Binder variants against amidophosphoribosyltransferase

Target, amidophosphoribosyltransferase: MVERSKDWIRQAERDLAVAEDLLGAEDFEWSCFVAQQAAEKGIKAVLQRLNASAWGHSVFELMRIMSNKVEVNEELLNCARSLDRYYVPTRYPNGFESGSPYEYFTRRDAEDAIVCSRRIIEFCNGILA

Starting binder: SYEAVRNRLVAYREHAAEDESPAMHIAMALALKRILRKGARKTGDPRDKEKFQRIVARVEQMQGRGESLEAILEAAQEMLEQ

Predicted complex (target, then binder):
Amino acid sequence: MVERSKDWIRQAERDLAVAEDLLGAEDFEWSCFVAQQAAEKGIKAVLQRLNASAWGHSVFELMRIMSNKVEVNEELLNCARSLDRYYVPTRYPNGFESGSPYEYFTRRDAEDAIVCSRRIIEFCNGILA
Amino acid sequence: SYEAVRNRLVAYREHAAEDESPAMHIAMALALKRILRKGARKTGDPRDKEKFQRIVARVEQMQGRGESLEAILEAAQEMLEQ
């Protein structure tokens, strides 16, 4: 169980690095999506360590489950809410639903998503230490 | 630098092996090209510049053929180490 928590947090940190690479490529939509994925994995790492059920893609819902077992401040909850905006239901390779508007995602959106994701992952690392 | 590109590629290969999500693999393929193009712009070694550019071309070719991210990363690493 502890070993699997380390796998999730390692994947979270690698996702965050990918999100940063995508920001540099100006692929803002993908950067936001990957930042959301990173936070999701970070919280799942903690939930697995705590033997809690962890499924779904909502960072906020996962954070609320985690908050039943550890203290989570309002700033982290706001980060989680913000990141859920970036879970896009792109279920197909190479694809978004028809009419997905790349022009609606900005550099600021990707930067904010990465900051939120990093704060969540740093919090999770603190619990797992 | 050459080492920065190499280190990112090694990390991407490990990540792709652990995470089989198609959406994540698409995102990583996009990021890989960015890493290589940045390396080509920043290197002071013209041999490394040409190599990174060739790897980008190979990545685009393999993507056009529908090859997996793991196959793309393996090919990129082999070319980098030549």

All structures and binding outcomes described here were computed predictions, not measurements.

Round 1. The binder's second helix received two edits, Ala23 to Met and Ile35 to Val. Predicted affinity increased over the start. Ala23 had rested on target Phe33, whereas the longer methionine also reached target Trp30 and Arg91. Val35 kept the contact with target Asp21. Fuller coverage of the aromatic patch was the likelier explanation, although neither edit was tested alone. Both were carried forward.

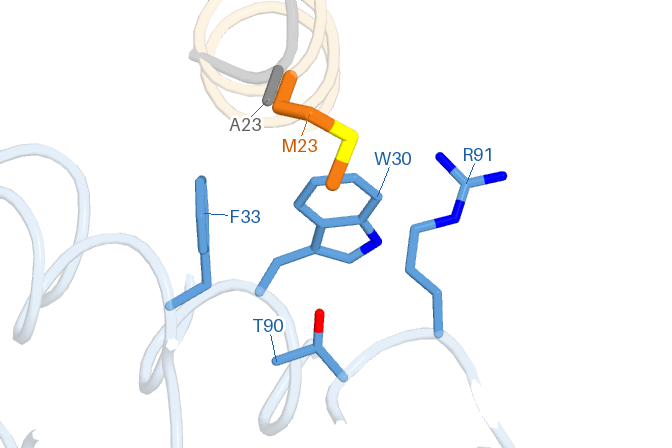
Binder Ala23 to Met beside target Trp30, Phe33, Thr90 and Arg91, with the old side chain gray, the new one orange and target residues blue. Only one of the repeated predictions is pictured each time, with dashes for its possible hydrogen bonds; the discussion ignores those that don't recur across predictions.

Round 2. The binder edits were Ser21 to Asp, in a loop, and Met28 to Ile, in the second helix. The variant was predicted to bind much more tightly and became the best design so far. Ser21 had lacked a steady partner, and its replacement grazed target Gln37. Ile28 touched target Val18 more lightly than methionine had, while binder Glu18 gained a backbone hydrogen bond with target Gln11. These modest changes did not readily explain so large a gain.

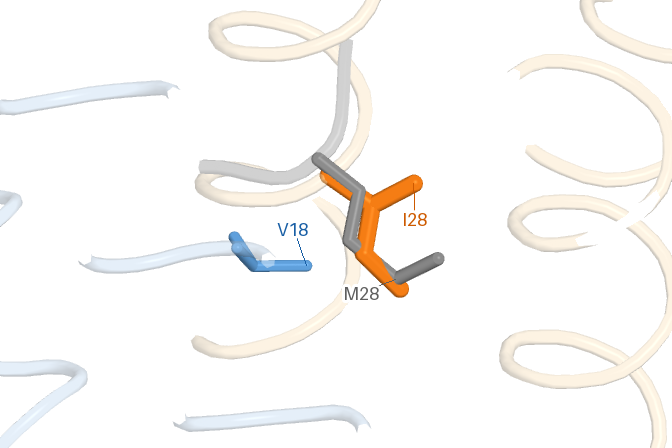
Binder Met28 to Ile beside target Val18.

Round 3. Binder Tyr12 to Phe, in the first helix, was paired with Leu30 to Phe, in the second. Predicted affinity decreased sharply, and the variant was discarded. Phe12 still lay against target Val18 but lacked the hydroxyl for hydrogen bonding to target Asp21. Phe30, like leucine, met target Trp30. Binder Glu18 lost its salt bridge to target Arg10 and its backbone hydrogen bond with target Gln11, suggesting a disturbance that spread beyond the edited sites.

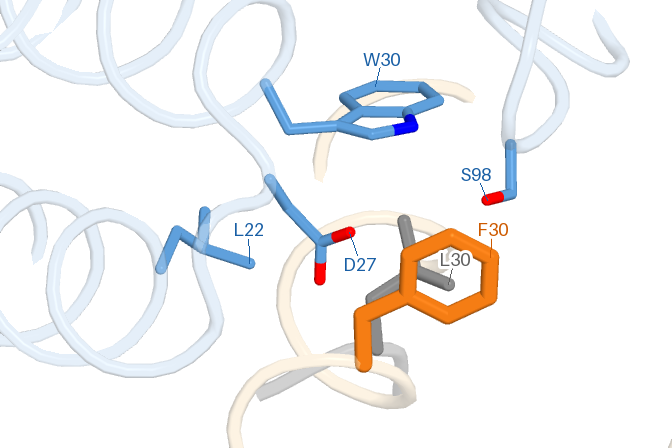
Binder Leu30 to Phe among target Leu22, Asp27, Trp30 and Ser98.

Round 4. Binder Tyr12 to Phe was combined with Arg34 to Ala, in the second helix. This pair outperformed the best design so far in silico and was kept. Phe12 again held target Val18 without the bond to target Asp21. Arg34 had leaned on target Ala25, while alanine only brushed that residue and target Asp21. Phe12 was evidently tolerable, which pointed to Phe30 as the likelier liability in round 3.

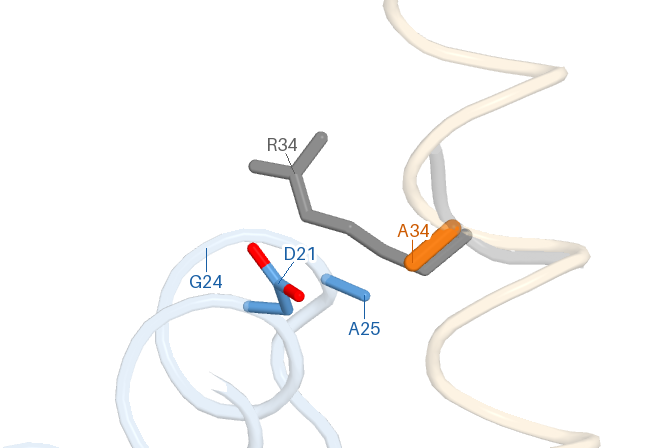
Binder Arg34 to Ala near target Asp21, Gly24 and Ala25.

Round 5. The binder took Glu18 to His in the first helix and Ala31 to Lys in the second. The predicted effect was strongly negative, and neither edit was retained. Glu18 had formed salt bridges with target Arg10 and Arg14, and Ala31 had nestled against target Asp21 and Leu22. The variant could not be placed reliably, so lost charge pairing and crowding by lysine remained only plausible causes.

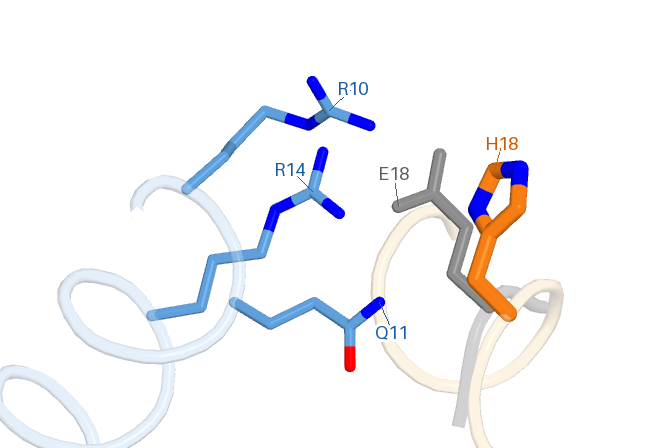
Binder Glu18 to His, overlaid on the earlier design's pose, with target Arg10, Gln11 and Arg14.

Round 6. With binder Asp21 to His and Leu30 to Val, the design was predicted to bind much more weakly and was set aside. His21 skimmed target Gln37, as aspartate had. Val30 kept target Trp30 and added target Leu22, but binder Ala31 lost its contact with target Asp21. Valine's poorer helix propensity or the removal of the loop's negative charge might have contributed.

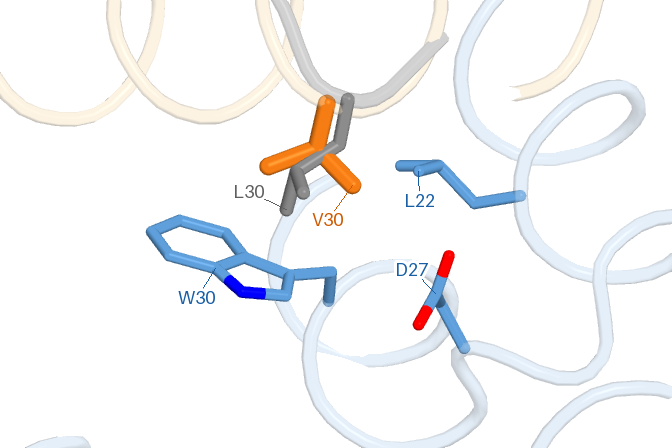
Binder Leu30 to Val with target Leu22, Asp27 and Trp30.

Round 7. Binder Phe12 to Asn came with Ile28 to Leu. The pair underperformed in silico and was dropped. Small, polar Asn12 scarcely reached target Val18, which the ring had covered, although Leu28 met that valine more fully than isoleucine had. Binder Ala31 again lost target Asp21. Closer packing from position 28 apparently could not replace the ring.

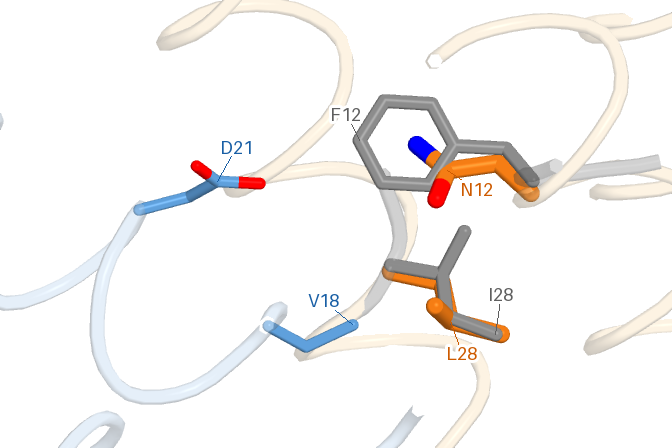
Binder Phe12 to Asn and Ile28 to Leu near target Val18 and Asp21.

Round 8. Binder Phe12 to Asn was joined by the loop edit Asp19 to Asn. Predicted affinity decreased greatly, so the best design so far stood. Asn12 only grazed target Val18, and Asn19 traded a salt bridge with target Lys41 for faint contacts with that lysine and target Gln11. The steeper decline than in round 7 suggested that Asp19's charge was useful despite the nearby negative charge of target Asp15, though the two variants also differed at position 28.

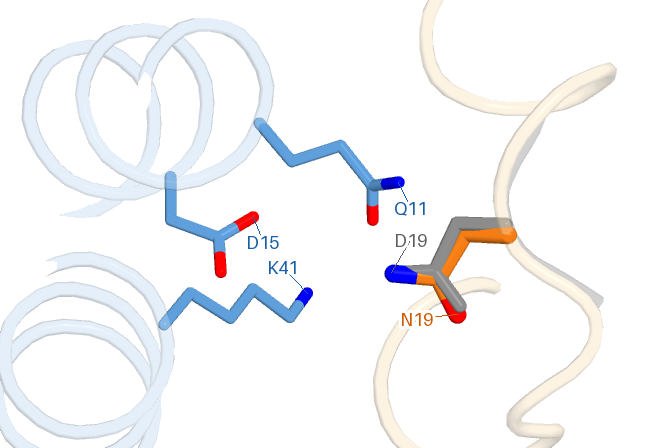
Binder Asp19 to Asn beside target Gln11, Asp15 and Lys41.

Round 9. The binder's first helix received Arg8 to Lys and Glu14 to Ala. Predicted affinity was essentially unchanged, and the edits were not adopted. Lysine preserved the salt bridge to target Asp21, whereas alanine gave up the one to target Arg14. That bridge seemed dispensable, perhaps because binder Glu18 also paired with the same arginine.

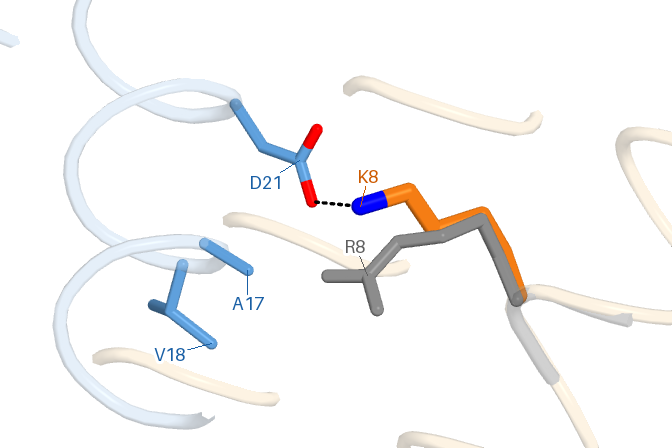
Binder Arg8 to Lys near target Ala17, Val18 and Asp21.

Round 10. The binder edits were His15 to Asp, in the first helix, and Ala31 to Leu. This variant underperformed by a wide margin in silico and was rejected. His15 had lain against target Arg14 and Asp15, hydrogen bonding to the latter. No trustworthy pose emerged, but an aspartate there could have repelled target Asp15, and leucine could have overfilled alanine's space beside target Asp21 and Leu22.

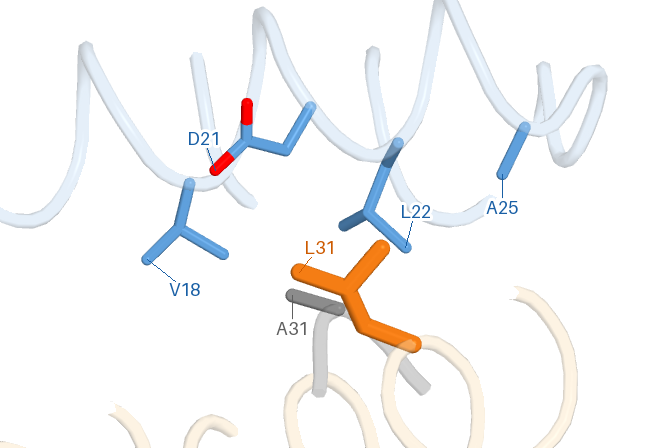
Binder Ala31 to Leu among target Val18, Asp21, Leu22 and Ala25.

Round 11. Binder His15 to Asn and Met23 to Gly together had a negative predicted effect and were left behind. Asn15 kept the contact with target Arg14 and the hydrogen bond to target Asp15, but no longer packed against that aspartate. Gly23 hardly touched target Trp30 and Phe33, which methionine had covered. Lost packing, along with glycine's tendency to loosen helices, probably outweighed the contacts gained elsewhere.

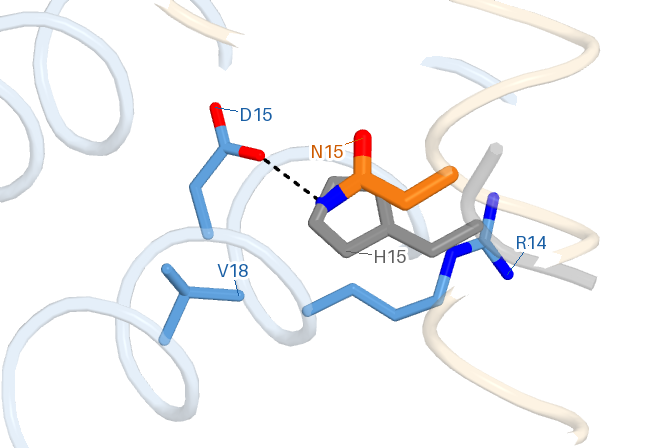
Binder His15 to Asn with target Arg14, Asp15 and Val18.

Round 12. Binder Phe12 to Lys accompanied Ile28 to Val. The variant was predicted to bind more weakly and was not kept. Lys12 exchanged contact with target Val18 for a salt bridge to target Asp21, while Val28, like isoleucine, only brushed Val18. Binder His15 also stopped packing against target Asp15. The new charge pair seemed a poor substitute for hydrophobic cover.

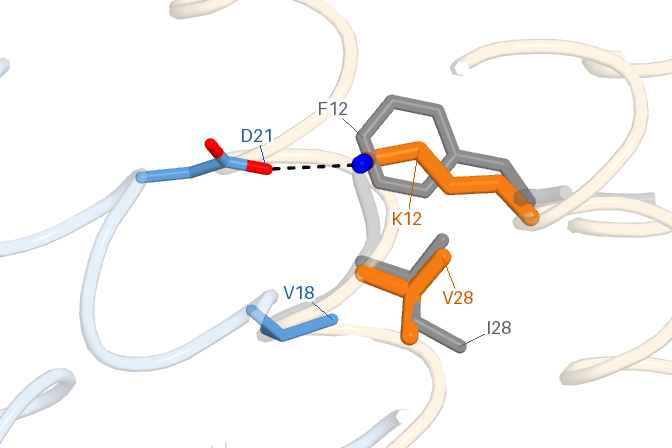
Binder Phe12 to Lys and Ile28 to Val beside target Val18 and Asp21.

Round 13. The binder's second helix took Ala31 to Leu and Ala34 to Ser. A large decrease in predicted affinity ruled the pair out. The alanines had sat by target Asp21, Leu22 and Ala25, but neither replacement found a steady partner. The binder shifted, and its Glu14 lost the salt bridge to target Arg14. As in round 10, leucine may have been too bulky for the original fit.

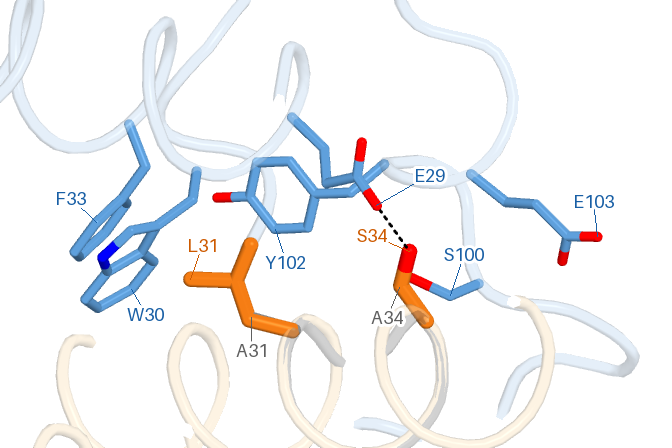
Binder Ala31 to Leu and Ala34 to Ser, with the old binder overlaid on the new pose, and target Glu29, Trp30, Phe33 and Tyr102.

Round 14. Binder Asp19 to Asn was tried with Ala31 to Met. The predicted effect was severely negative, and both were discarded. The modelled pose was too uncertain to assign new contacts. Removing the charge that paired with target Lys41 and forcing a long side chain toward target Asp21 and Leu22 were both credible causes.

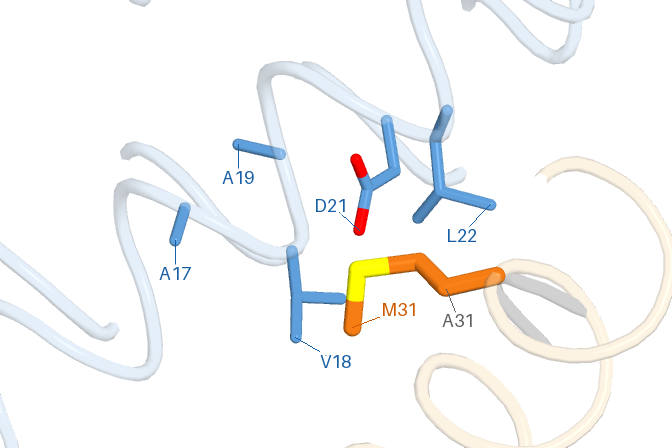
Binder Ala31 to Met, overlaid on the earlier design's pose, with target Val18, Asp21 and Leu22.

Round 15. Ile26 to Leu and Leu30 to Tyr were made in the binder's second helix. Predicted affinity decreased, leaving the best design so far in place. Both positions still met target Trp30, and binder Asp21 even gained a salt bridge to target Arg91. The contacts did not explain the decline.

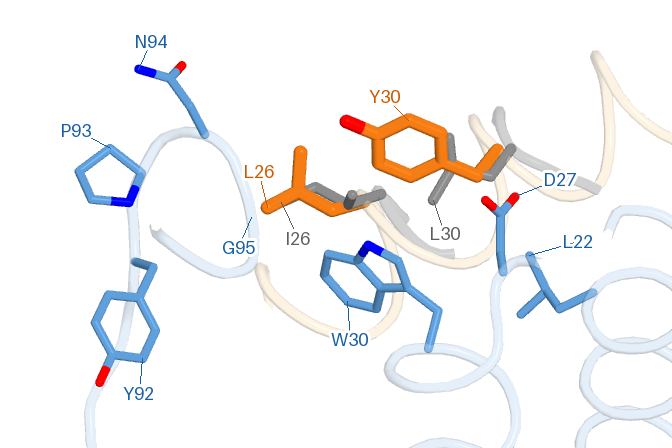
Binder Ile26 to Leu and Leu30 to Tyr near target Leu22, Asp27, Trp30 and Pro93.

Round 16. Binder Asp21 to Glu was paired with Ile26 to Val. The variant performed about equally in silico and was not adopted. Glu21 lost the faint contact with target Gln37, while Val26 stayed against target Trp30. Both positions apparently tolerated these conservative replacements.

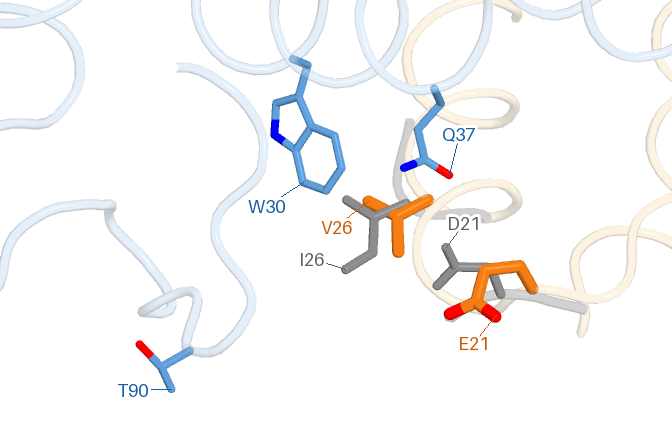
Binder Ile26 to Val and Asp21 to Glu with target Trp30, Gln37 and Thr90.

The best design overall came from round 4 and carried Tyr12 to Phe, Ser21 to Asp, Ala23 to Met, Met28 to Ile, Arg34 to Ala and Ile35 to Val. It was predicted to bind far more tightly than the start, through a confidently modelled interface.

Final binder: SYEAVRNRLVAFREHAAEDEDPMMHIAIALALKAVLRKGARKTGDPRDKEKFQRIVARVEQMQGRGESLEAILEAAQEMLEQ

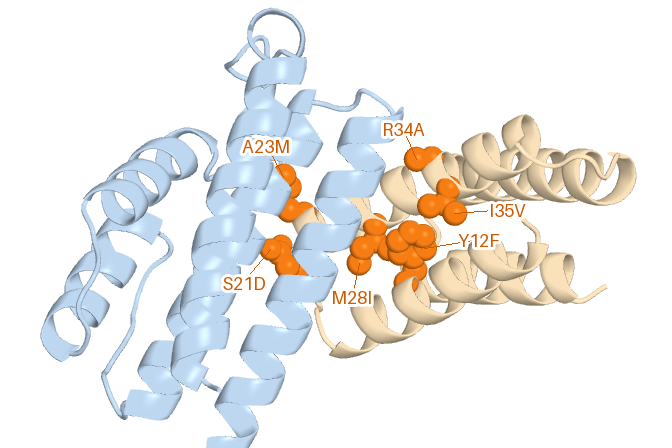
The whole final complex, with the target pale blue, the binder pale orange and side chains that differ from the start as orange spheres.

Because edits came in pairs, the preferences of single positions remained inferences. The predictions favored a hydrophobic second helix on the binder, with Met23 covering target Trp30 and Phe33, and Ala27, Leu30 and isoleucine or valine at 26 also meeting Trp30. Binder Met24, never varied, lay against target Asp15, Val34 and Gln37. A small side chain seemed especially important at binder position 31, facing target Asp21 and Leu22, since every variant with lysine, leucine or methionine in place of alanine fared far worse.

Along the binder's first helix and loop, the predictions favored an aromatic ring at 12 over target Val18, histidine at 15 against target Arg14 and Asp15, and acids at 18 and 19 for target Arg10, Arg14 and Lys41. Either arginine or lysine at binder position 8 paired with target Asp21, and either acid suited binder position 21. Besides bulk at 31, the predictions disfavored binders that put asparagine or lysine at 12, removed the charge at 18 or 19, placed glycine at 23, or exchanged Leu30 for valine or an aromatic residue.